Biochemist: The target is an HTH gntR-type domain-containing protein from Clostridia: MLRGDESVPEVKDKIVKADSRNEIYNFLRNQILSLAIEPGEMLSENSLSSQMSVSRALVRDALARLIEEGYIVVYPQRGTVVTMIDPERIKQSVHTHIVLEQAVIEEICRQGLTPEQREALEQTLAKQKEITGDNEVLELLAADEHLRYLLSTFCGKEHIWNYFRTMDCDLMRVNYLQYSTFNFKVYMSSLTRWEHTQVEGRLLVDNIMRGDAEAASLICSNHFNTILWNMDTLQGIYPQFFSR

The starting binder is a nanobody: EVQLVESGGGVVQPGGSLRLSCAASGFTFSNSITYWYRQAAGIERELIASINWNGLTHYVKSVKGRFTISRDNSENTMYLQMNSLRAEDTGLYYCAKAIIKPVPGIPFGFTPTFYWGQGTLVTVSS

Numbering runs sequentially along each chain, without an antibody scheme. How does the nanobody sit?

Structural biologist: Every structure and binding outcome here is computed, not measured. CDR3 lies across the target's loop around F182 and F184 and its helical surface from W229 to I237. The binder's I33 and Y35 also meet target I237, CDR2 reaches target T181 and E38, and framework L47 rests against target P239 and Q240.

Biochemist: What does N31→D do in CDR1?

Structural biologist: It is expected to hurt badly. Binder N31 lies against target F184, and with aspartate the nanobody cannot be placed reliably. A negative charge may be costly beside that aromatic ring.

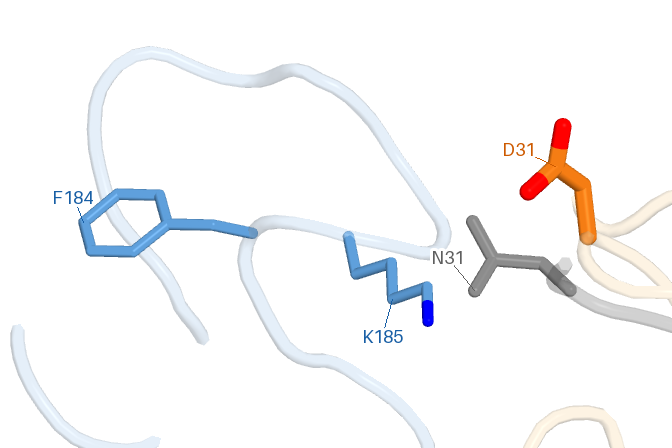
N31→D near target F184 and K185, with the old side chain gray, the new one orange and target residues blue. Only one of the repeated predictions is pictured each time, with dashes for its possible hydrogen bonds; the text goes by what most predictions agree on, which may be fewer bonds.

Biochemist: And G109→R in CDR3?

Structural biologist: That should help, and it becomes the working design. Glycine only grazes target W229 and N230, whereas arginine lies against W229. Its long, positive side chain plausibly suits the indole ring, although binder V103 and F110 lose their contacts with that residue.

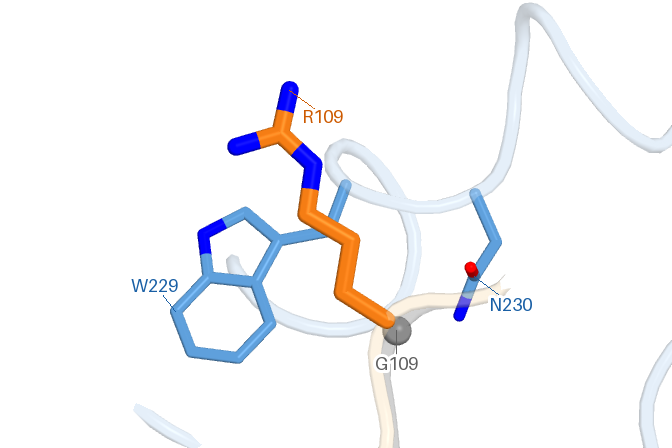
G109→R beside target W229 and N230.

Biochemist: What about F108→G, next door?

Structural biologist: This is also expected to help, so it joins R109. Phenylalanine's broad contact, including target V186, L191, R193 and H196, disappears, but the backbone hydrogen bond to target N230 survives. Binder P107 and R109 gain hydrogen bonds to target H196 and N222, respectively, and binder V103 returns to target W229. Removing the ring may let the loop settle better.

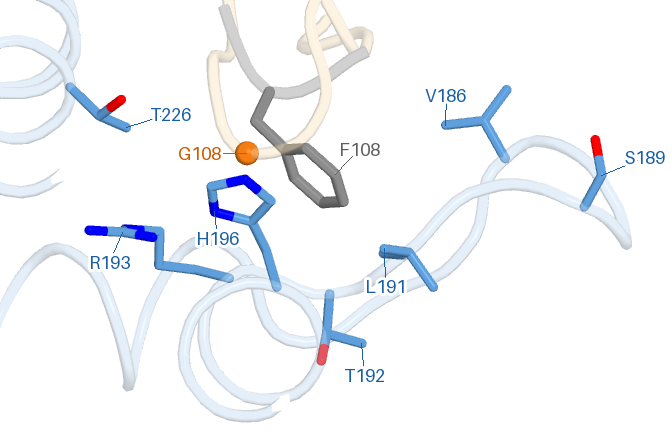
F108→G with target V186, L191, R193 and H196.

Biochemist: How does F110→L fare, also in CDR3?

Structural biologist: It is predicted to hurt greatly. Leucine keeps the backbone hydrogen bonds to target W229, N230 and T233 and still touches target F182, but trades target R193 for V186. Binder P107 also loses its bond to target H196. A flat ring probably fits here better than a branched chain.

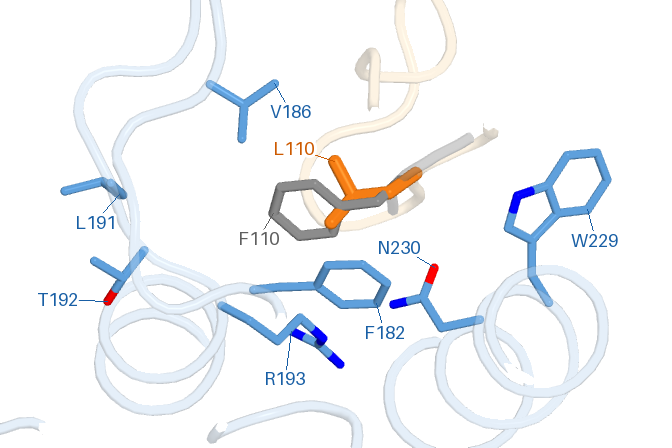
F110→L among target F182, V186 and R193.

Biochemist: And I100→Q, earlier in that loop?

Structural biologist: Expect it to hurt severely. Isoleucine sits against target F182, F184 and I237, while the glutamine variant has no dependable placement. A polar amide seems ill suited to that greasy patch.

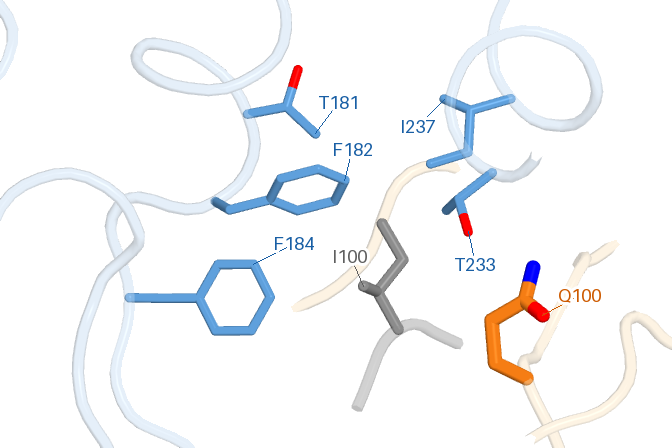
I100→Q laid onto the earlier design's pose, with target F182, F184 and I237.

Biochemist: What happens with F110→S?

Structural biologist: This too should hurt a great deal. Phenylalanine touches target F182 and R193; with serine, no convincing binding arrangement emerges. The small polar side chain presumably leaves the ring's space unfilled.

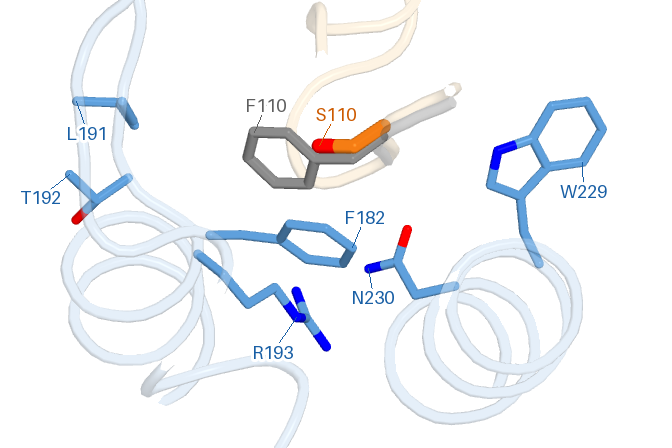
F110→S near target F182 and R193.

Biochemist: And F110→Y?

Structural biologist: Little change is expected, so phenylalanine stays. Tyrosine retains that residue's contacts, adds target F184 and hydrogen-bonds to the backbone of target R193. The shared aromatic ring appears to matter more than these additions.

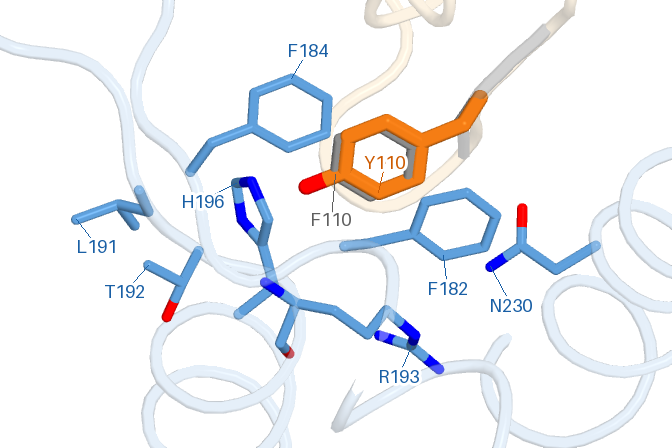
F110→Y with target F182, F184 and R193.

Biochemist: Over in CDR2, what does H58→W do?

Structural biologist: It is expected to help, and enters the working design alongside G108 and R109. Like histidine, tryptophan hydrogen-bonds to target E38 and touches Q240, but it also reaches target F241. A larger ring that still donates a hydrogen bond may explain the gain, despite binder R109 losing its bond to target N222.

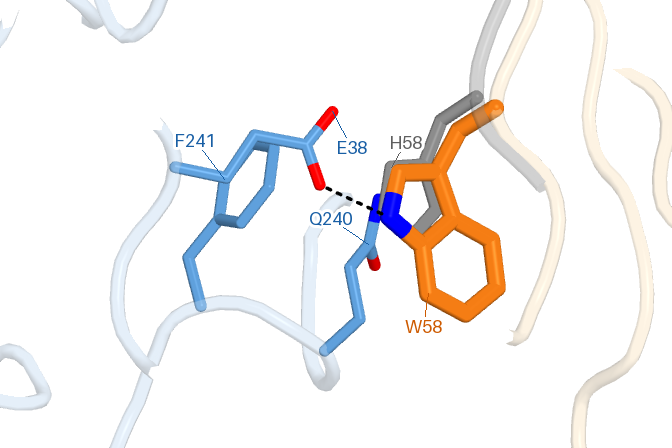
H58→W beside target E38, Q240 and F241.

Biochemist: What about F114→Q, toward the end of CDR3?

Structural biologist: The prediction is that it hurts substantially. Phenylalanine covers target G236, whereas glutamine makes no lasting target contact. Glycine leaves the helix surface exposed, and a broad ring probably covers it better than a flexible amide.

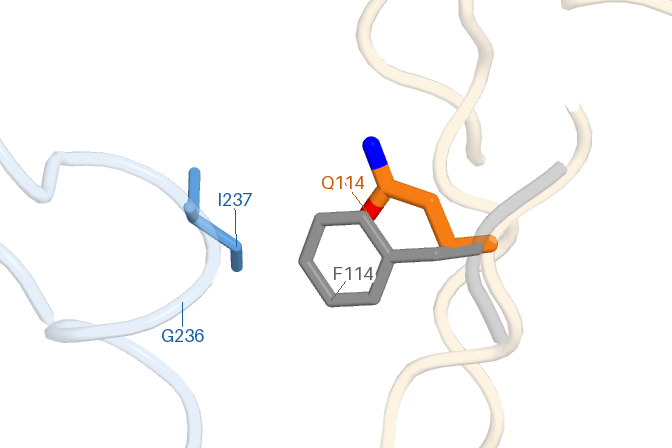
F114→Q near target G236 and I237.

Biochemist: Back at position 108, how does G108→L do?

Structural biologist: It should hurt. Leucine keeps the backbone bond to target N230 and adds contact with target R193, H196 and T226, but the nanobody shifts. Binder I100, V103 and P107 lose their respective contacts with target I237, W229 and H196. Bulk here seems to cost fit elsewhere.

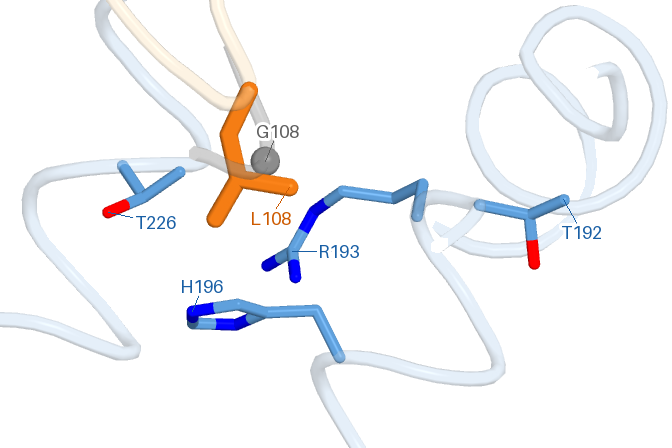
G108→L with target R193, H196 and T226.

Biochemist: And the CDR3 mutation V103→Y?

Structural biologist: It is expected neither to help nor to hurt, and valine remains. Both side chains rest on target W229, so the larger ring apparently adds little.

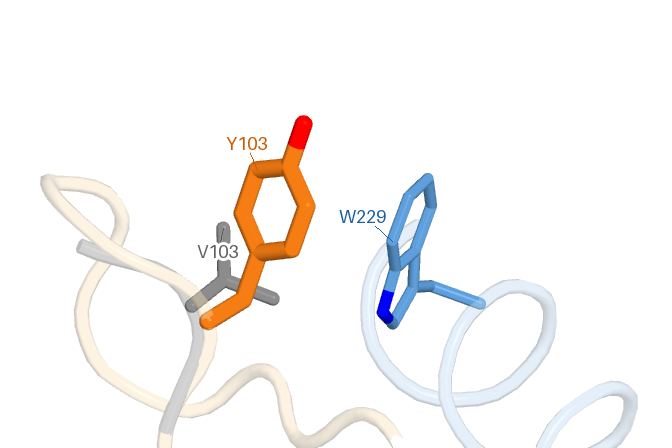
V103→Y beside target W229.

Biochemist: What does I33→W do in CDR1?

Structural biologist: Predicted binding is about the same, so isoleucine stays. Tryptophan keeps contact with target I237, adds target T181 and hydrogen-bonds to target Y238. However, binder W53, W58 and F110 lose touch with target T181, F241 and F184, respectively, perhaps cancelling the gains.

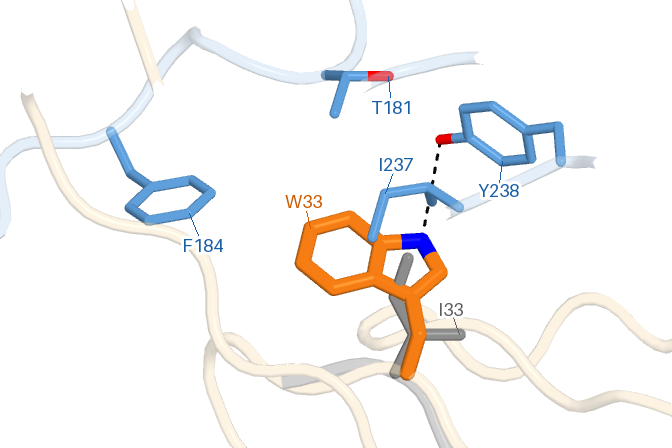
I33→W among target T181, I237 and Y238.

Biochemist: How does F110→L fare with the binder's W58 in place?

Structural biologist: Again it is expected to hurt badly. The backbone bonds and contact with target F182 persist, but leucine misses target F184 and R193. New contacts from binder W53 to target N183 and F184 do not compensate, reinforcing the case for a ring.

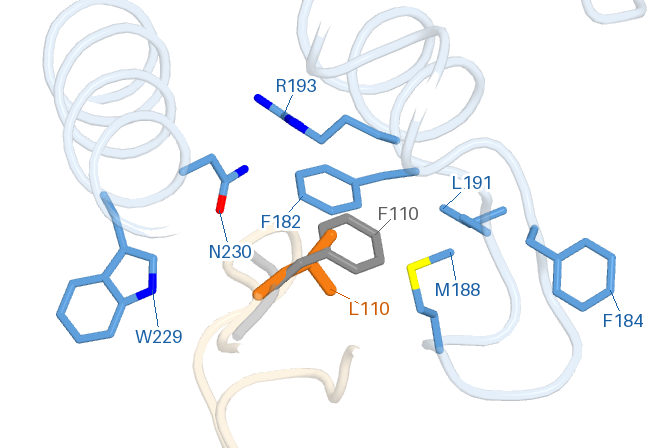
F110→L with target F182, F184 and R193.

Biochemist: What about P112→L in CDR3?

Structural biologist: That should make little difference, and proline is kept. Contact moves from target T233 to G236 and I237, while binder F114 loses target G236. Leucine may simply take over surface already covered.

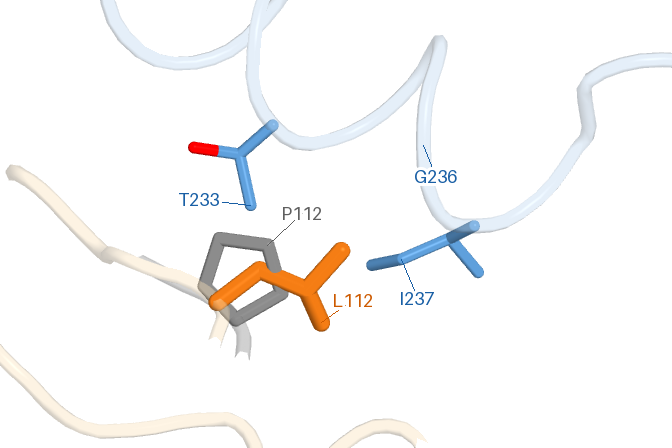
P112→L near target T233, G236 and I237.

Biochemist: And G108→N?

Structural biologist: This mutation is expected to hurt, so glycine stays. Asparagine preserves the backbone bond to target N230, touches target H196 and hydrogen-bonds to target E200. Those contacts don't explain the setback. Since glycine also outperforms phenylalanine and leucine, its small size or backbone freedom may be what counts.

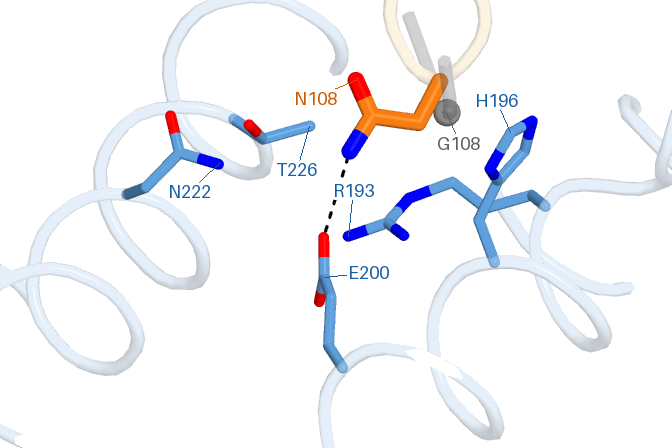
G108→N beside target H196 and E200.

Biochemist: Which design comes out best overall?

Structural biologist: The one combining G109→R, F108→G and H58→W, which is predicted to bind far better than the start: EVQLVESGGGVVQPGGSLRLSCAASGFTFSNSITYWYRQAAGIERELIASINWNGLTWYVKSVKGRFTISRDNSENTMYLQMNSLRAEDTGLYYCAKAIIKPVPGIPGRFTPTFYWGQGTLVTVSS

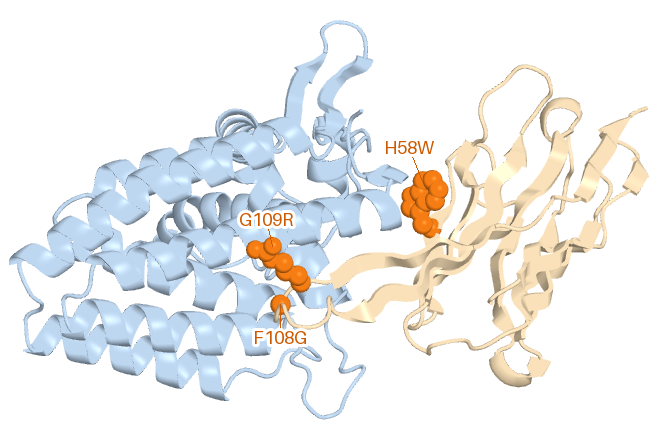
The whole final complex, with the target pale blue, the binder pale orange and side chains that differ from the start as orange spheres.

Biochemist: So what does this target want from a binder?

Structural biologist: The predictions favor nonpolar cover for target F182, F184 and I237, supplied by the binder's I100 and a phenylalanine or tyrosine at 110, with binder F114 over target G236. They favor glycine at binder position 108 and arginine at 109 against target W229, in a loop whose backbone hydrogen-bonds to target W229, N230 and T233. At binder position 58, they prefer tryptophan spanning target E38 and F241.

They disfavor aspartate at binder position 31, glutamine at 100 or 114, leucine or serine at 110, and bulk at 108. The larger side chains at 33, 103 and 112 bring no expected benefit, so an added contact is best judged by what happens to the whole interface.